The target is a DinB family protein from a Saprospiraceae bacterium.

Target sequence: MKKLILICCIGCTYLVHAQEKTFYTDLDGLVSRNQQQLVGLAQAFSEDQMNWRPAERIRSTGEALWHVAAANYFFMMSMGAKIPEDVDLVNMEKITGKANIVDAVEKSFAFLHDQVNMDKDADLNEVIKLSFGDFTRRSLLMLILEHSGEHKGQLIAYARSNGVVPPWSE

Starting nanobody, numbered sequentially along the chain: EVQLVESGGGLVQPGGSLRLSCAASDYISSIDFVGWYRQAPGKGREFVAAINRGGSIFYADSVKGRFTISRDNSKNTVYLQMNSLRAEDTAVYYCAALRFGFDFTGYWGQGTQVTVSS

All structures and binding effects described here come from computation, and none has been measured.

## Candidate 1: positions 56, 58 and 106

Ser56Ile and Phe58Lys in CDR2, with Gly106Tyr in CDR3, make predicted affinity fall sharply. In the starting design, Phe58 lies against the target's Gly80–Ala81–Lys82 loop, while Ser56 and Gly106 only graze target Gly80 and Val90. The candidate cannot be placed on the target with confidence, so its new contacts are unknown. Exchanging a ring for a positive charge beside target Lys82 is a plausible cause, though the other substitutions may contribute. The starting design is kept.

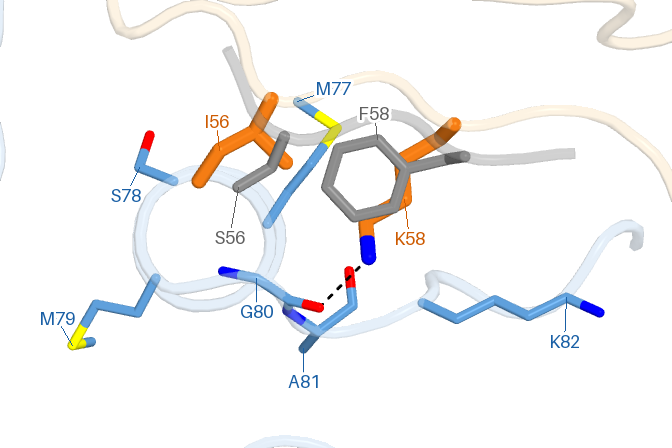
Phe58Lys and Ser56Ile beside target residues Met77 to Lys82, with old side chains in gray, new ones in orange and the target in blue. Only one of the repeated predictions is pictured each time, with dashes for its possible hydrogen bonds; a bond that most other predictions lack is treated as absent in the text.

## Candidate 2: position 54

With Gly54Ser in CDR2, predicted affinity rises. Glycine hardly reaches target Lys129, whereas serine hydrogen-bonds to its backbone. Binder Asn52 also gains a hydrogen bond to the backbone of target Ser78, although binder Phe104 loses touch with target Trp66 and His67. The benefit probably comes from giving this position a side chain that can engage the target. This becomes the best design so far.

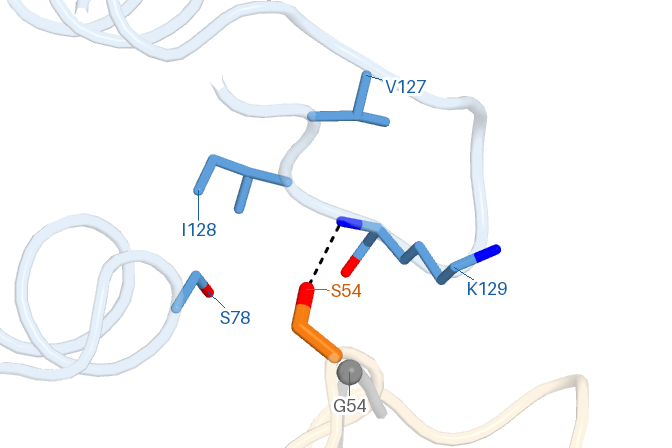
Gly54Ser near target Ser78, Val127, Ile128 and Lys129.

## Candidate 3: position 33

Phe33Tyr in CDR1 has a large positive predicted effect. Both rings rest on target Met77, and the added hydroxyl has no identified hydrogen-bond partner. Elsewhere in the binder, Asn52 now packs against target Met77 and Ala96 against target Val90. A closer fit around these hydrophobic residues may help, but the contacts do not fully explain the size of the gain. Tyr33 is carried forward alongside Ser54.

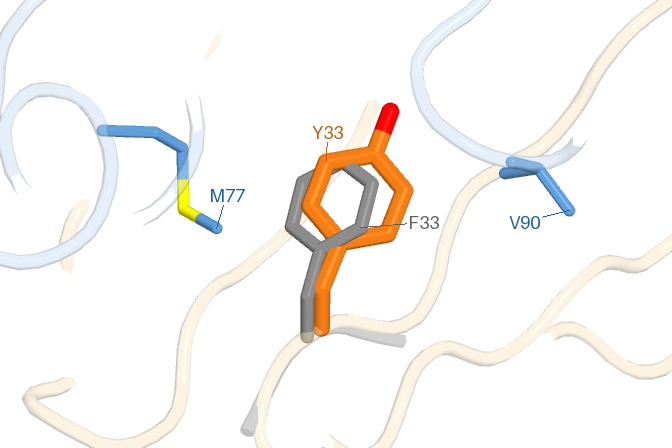
Phe33Tyr with target Met77 and Val90.

## Candidate 4: positions 53, 58 and 104

Predicted affinity falls steeply when Arg53Met and Phe58Leu in CDR2 are combined with Phe104Trp in CDR3. Methionine stays against target Leu130 and Ser131 but lacks arginine's contact with Lys129 and its hydrogen bond to the Leu130 backbone. Leucine keeps target Met77 and Lys82 and reaches Ile83, but leaves Gly80 and Ala81. Binder Asn52 and Ser54 lose their bonds to the backbones of target Met77 and Lys129.

Tryptophan, meanwhile, adds contacts with target His67 and Ala71 and a hydrogen bond to the Leu89 backbone. The disturbance around CDR2 may outweigh these additions, and none of the substitutions is kept.

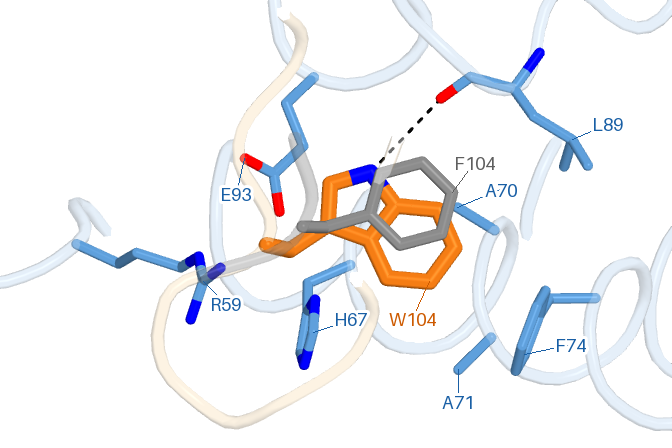
Phe104Trp among target residues including His67, Ala70, Ala71, Phe74 and Leu89.

## Candidate 5: position 98

Leu98Ile in CDR3 leaves predicted affinity essentially unchanged. Leucine lies against target Leu89 and Val90, and isoleucine keeps both while adding Phe74. This hydrophobic patch appears to accept either branching pattern, so Leu98 stays.

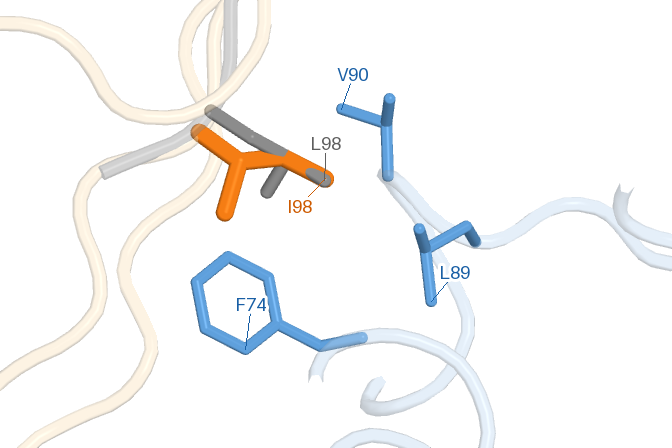
Leu98Ile beside target Phe74, Leu89 and Val90.

## Candidate 6: position 104

For Phe104Trp on its own, the predicted effect is neutral. The larger ring retains phenylalanine's contacts with target Ala70, Phe74 and Leu89 and extends to Trp66. There seems to be room for it, but no reward. This suggests that the loss in candidate 4 arose from its CDR2 substitutions or from the combination. Phe104 is retained.

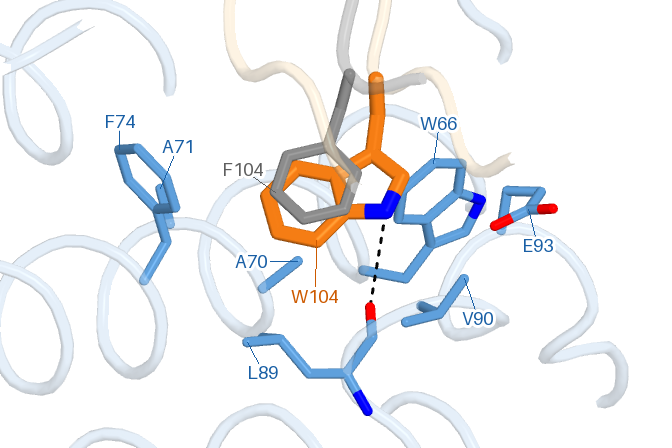
Phe104Trp among target residues including Trp66, Ala70, Phe74 and Leu89.

## Candidate 7: position 30

Predicted affinity holds steady with Ser30Asn in CDR1. Both small polar side chains sit at the edge of the interface, only brushing target Ser131, which probably leaves little to gain or lose. The substitution is not adopted.

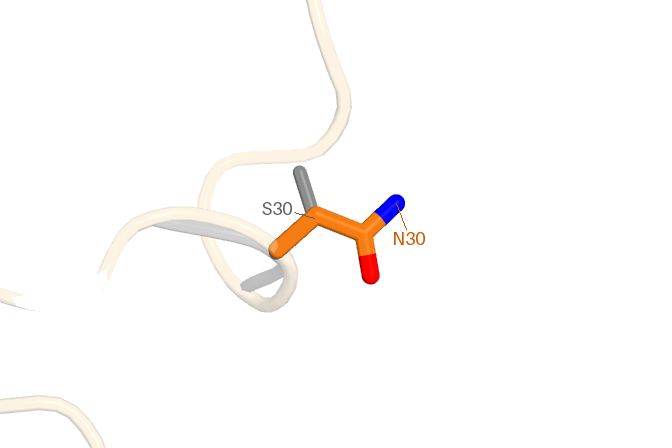
Ser30Asn, with no target residue near enough to be drawn.

## Candidate 8: positions 53, 101 and 102

Arg53Leu in CDR2, together with Gly101Asn and Phe102Gly in CDR3, has a positive predicted effect. Leucine covers the same target stretch as arginine, Lys129 to Ser131, without the hydrogen bond to the Leu130 backbone. It also removes a positive charge beside target Lys129. Position 101 makes no lasting contact before or after.

Where Phe102 only skimmed target Arg59, Gly102 hydrogen-bonds to it through its own backbone, and binder Asp103 forms a salt bridge with the same arginine. Glycine's flexibility may let the loop approach this charge. Packing shifts too: binder Leu98 gains target Phe74, Phe100 leaves target Ala71, and Phe104 trades target Leu89 for His67. No substitution can be credited individually, and all three enter the best design so far.

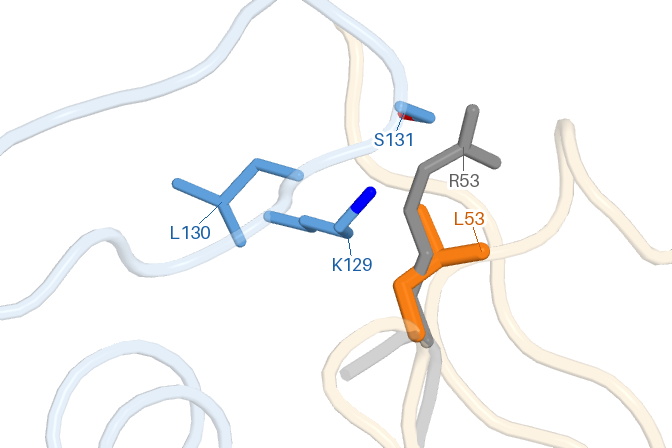
Arg53Leu against target Lys129, Leu130 and Ser131.

## Candidate 9: positions 52, 53 and 58

The predicted effect of Asn52Tyr, Leu53Gly and Phe58Met, all in CDR2, is strongly negative. Tyrosine packs against target Phe74 and Met77 but gives up asparagine's hydrogen bonds to the Met77 and Ser78 backbones. Glycine vacates most of the surface leucine covered, and methionine retains only target Lys82 from the ring's footprint. Binder Ser54 and Tyr59 also lose their hydrogen bonds to target Lys129 and Lys82. The loop seems to loosen along its length, so the blame cannot be narrowed, and the candidate is set aside.

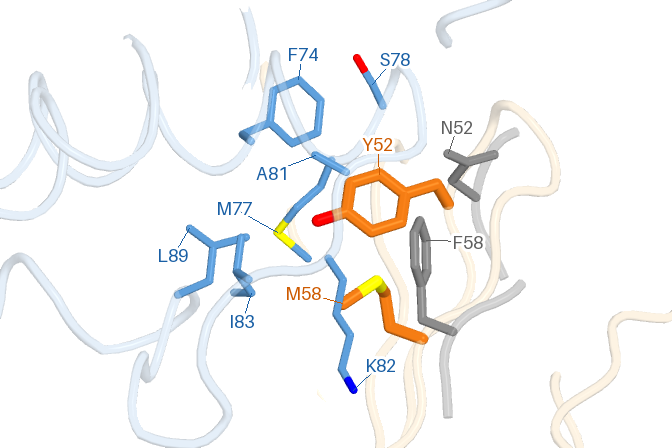
Asn52Tyr and Phe58Met near target residues including Phe74, Met77, Ser78 and Lys82.

## Candidate 10: position 53

Leu53Phe makes no appreciable difference to predicted affinity. The ring lies along target Lys129, Leu130 and Ser131 just as leucine does. The hydrogen bonds from binder Asn52 to target Ser78 and from binder Ser54 to target Lys129 disappear, which suggests that neither is indispensable. Leu53 remains.

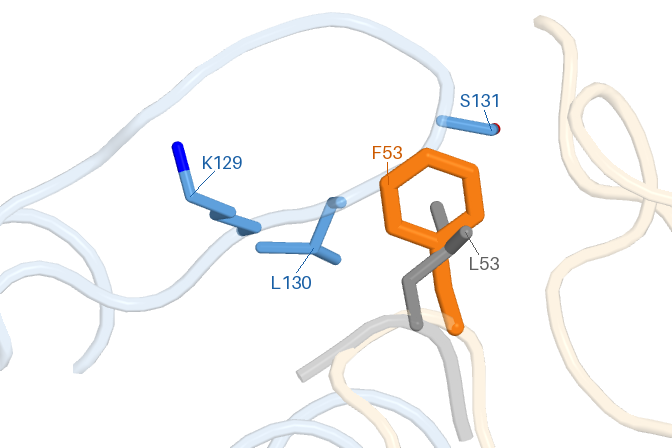
Leu53Phe alongside target Lys129, Leu130 and Ser131.

## Candidate 11: position 107

With Tyr107Ile at the end of CDR3, the predicted effect is negligible. Either residue makes only glancing contact with target Val90, so the ring probably contributes little to recognition. The best design so far keeps its tyrosine.

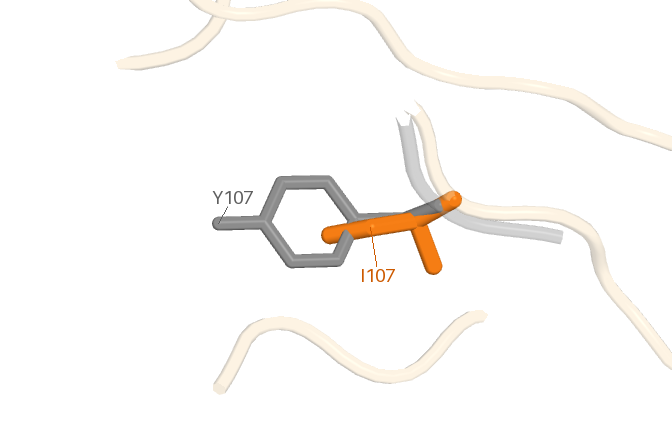
Tyr107Ile, with no target residue within drawing range.

## Candidate 12: positions 33, 58 and 96

Combining Tyr33Val, Phe58Leu and Ala96Gly, one in each CDR, makes predicted affinity fall a long way. Every side chain shrinks. Tyr33 spans target Met77 and Val90, but valine reaches only Met77. Gly96 loses alanine's contact with target Val90, as does the binder's framework residue Tyr37. Leu58 touches only target Lys82, and the backbone of binder Tyr59 no longer bonds to that lysine. Thinner packing around both Val90 and the Lys82 loop is the likely cause, and the substitutions are dropped.

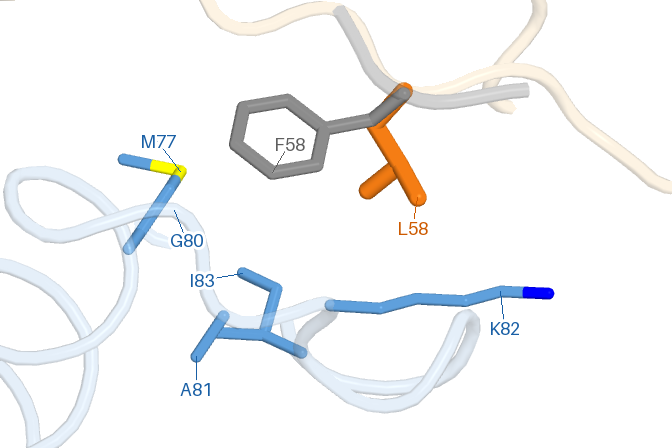
Phe58Leu beside target Met77 and the Gly80 to Ile83 segment.

## Candidate 13: positions 53, 103 and 104

Leu53Ile, Asp103Tyr and Phe104Leu together leave predicted affinity about level. Isoleucine preserves the contacts with target Lys129 to Ser131. Tyrosine replaces the salt bridge to target Arg59 with packing, a reasonable exchange since aromatic rings can lie against arginine. Leu104 keeps target Ala70 and Phe74 and picks up Leu89 in place of His67 and Ala71. The salt bridge thus appears replaceable, although gains and losses could be cancelling. The best design so far is unchanged.

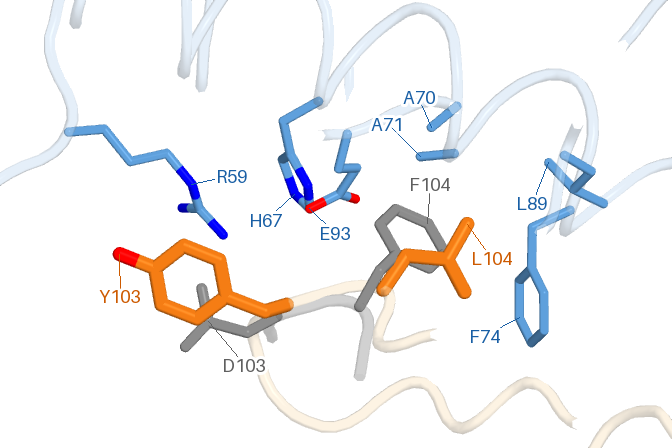
Phe104Leu and Asp103Tyr with target residues including Arg59, Ala70, Phe74 and Leu89.

## Candidate 14: position 96

Predicted affinity falls with Ala96Phe at the base of CDR3. The ring touches target Val90, as alanine does, but other binder residues lose packing: Tyr37 with target Val90, Asn52 with Met77 and Trp108 with Asn91. The bulky side chain probably props the surfaces apart where a methyl group fits. Ala96 is kept.

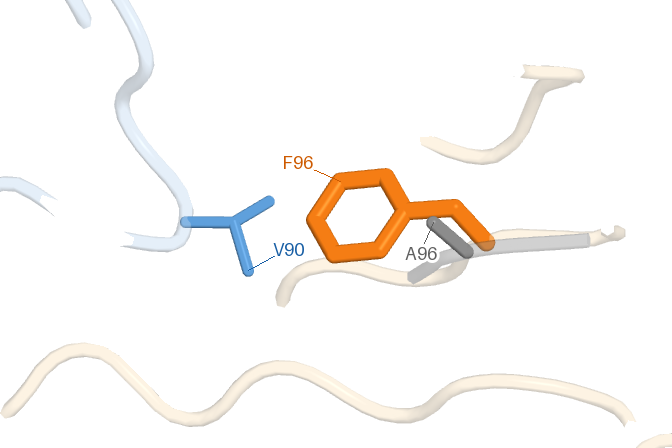
Ala96Phe facing target Val90.

## Candidate 15: position 54

Ser54Asn is neutral in its predicted effect. Asparagine keeps the hydrogen bond to the target's Lys129 backbone, adds one to the Ser78 backbone and packs against Ile128 and Lys129. Binder Asn52 loses its own bond to Ser78, so the new interaction may largely replace an old one. Serine stays.

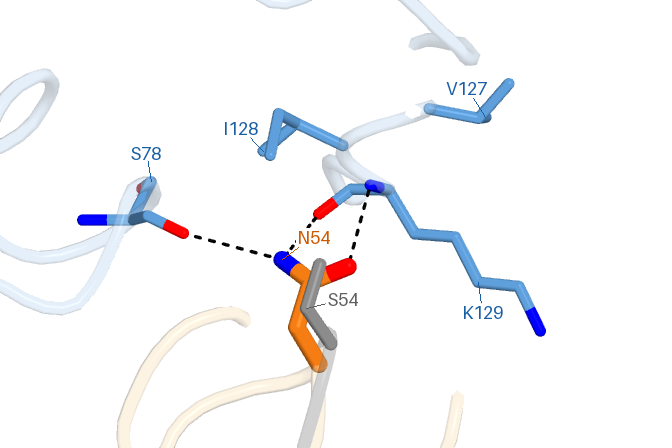
Ser54Asn near target Ser78 and the Val127 to Lys129 strand.

## Candidate 16: position 104

After Phe104Ile, predicted affinity is much the same. Isoleucine loses target His67 but still covers Ala70, Ala71 and Phe74. Together with the tryptophan and leucine variants, this suggests that the helix face accepts hydrophobic side chains of several shapes. Phe104 remains in place.

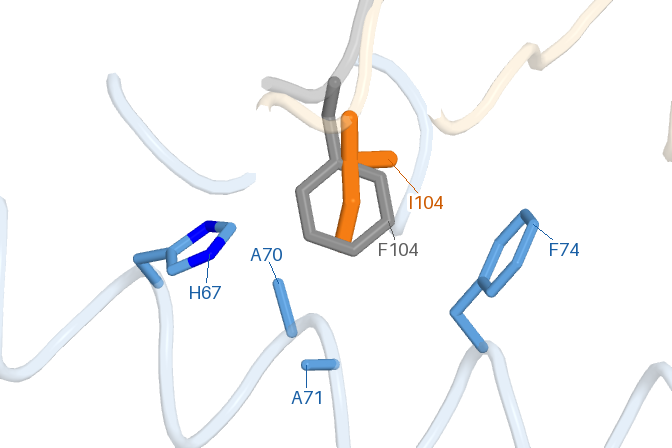
Phe104Ile against target His67, Ala70, Ala71 and Phe74.

## Candidate 17: positions 32, 56 and 107

Asp32Ser, Ser56Asn and Tyr107Trp, spread across the CDRs, have a negative predicted effect. Asp32 hydrogen-bonds to both the backbone and side chain of target Ser131, whereas the shorter serine keeps only the packing against target Phe74. Asn56 moves into fuller contact with target Gly80, and Trp107 stays as marginal to target Val90 as tyrosine was. Losing the hold on Ser131 is the likeliest explanation, though it is not tested alone. The candidate is not carried forward.

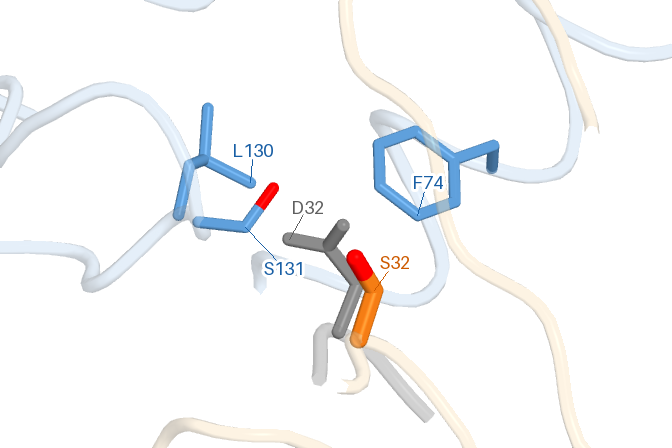
Asp32Ser near target Phe74, Leu130 and Ser131.

## Candidate 18: position 54

Ser54Lys produces no clear shift in predicted affinity. Lysine gives up the hydrogen bond to the target's Lys129 backbone, instead lying against Met79 and Ile128 and forming a salt bridge with Glu126. It also comes close to target Arg137, whose like charge may offset that gain. Serine, asparagine and lysine thus seem to engage this site comparably by different means, and Ser54 is retained.

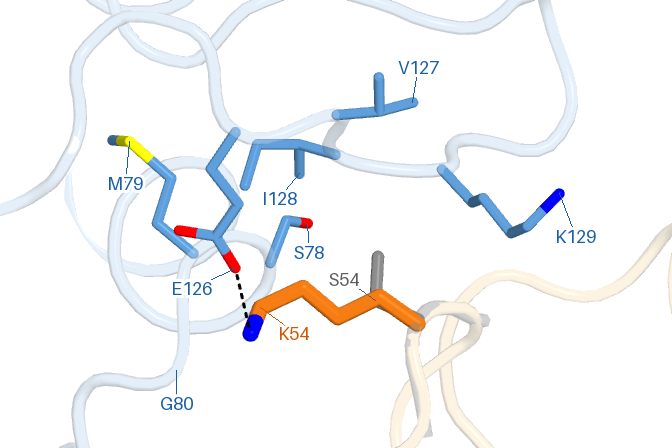
Ser54Lys among target residues including Met79, Glu126, Ile128 and Lys129.

## The final design and what the predictions favor

Candidate 8 is the best overall, carrying Phe33Tyr, Arg53Leu, Gly54Ser, Gly101Asn and Phe102Gly. Its predicted affinity is far above that of the starting design, and its interface is modelled with confidence.

Final sequence: EVQLVESGGGLVQPGGSLRLSCAASDYISSIDYVGWYRQAPGKGREFVAAINLSGSIFYADSVKGRFTISRDNSKNTVYLQMNSLRAEDTAVYYCAALRFNGDFTGYWGQGTQVTVSS

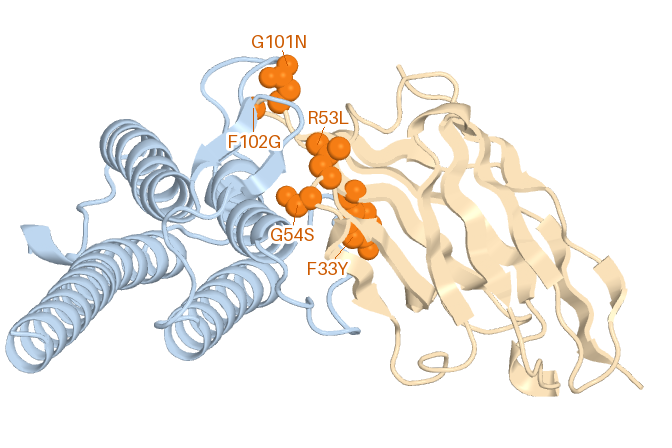
The whole final complex, with the target in pale blue, the binder in pale orange and the side chains that differ from the start as orange spheres.

The predictions favor a binder that closely covers the target's hydrophobic surface around Phe74, Met77, Leu89 and Val90. On the binder, tyrosine at 33 gives the largest gain traceable to one substitution, and alanine suits position 96. Positions 98 and 104 accept more than one hydrophobic shape. Phe100, against the target's helix and Phe132, and framework Tyr37 and Trp108, at target Val90, complete this surface but are never varied.

Around this core, the predictions favor polar anchors: binder Asp32 on target Ser131, Asn52 on the Met77 backbone, and Gly102 and Asp103 at Arg59, although the support comes from combined substitutions and the Asp103 salt bridge appears replaceable. Leucine, isoleucine or phenylalanine serves at binder position 53, and serine, asparagine or lysine at 54. Peripheral positions 30 and 107 offer little in the variants tried.

Binder Phe58 is best left on the target's Gly80 to Lys82 loop, since every candidate that replaces it falls sharply in predicted affinity, albeit always with other changes. The predictions also argue against a bulky ring at 96, against shrinking several packing residues at once, and against giving up the hydrogen bonds to target Ser131.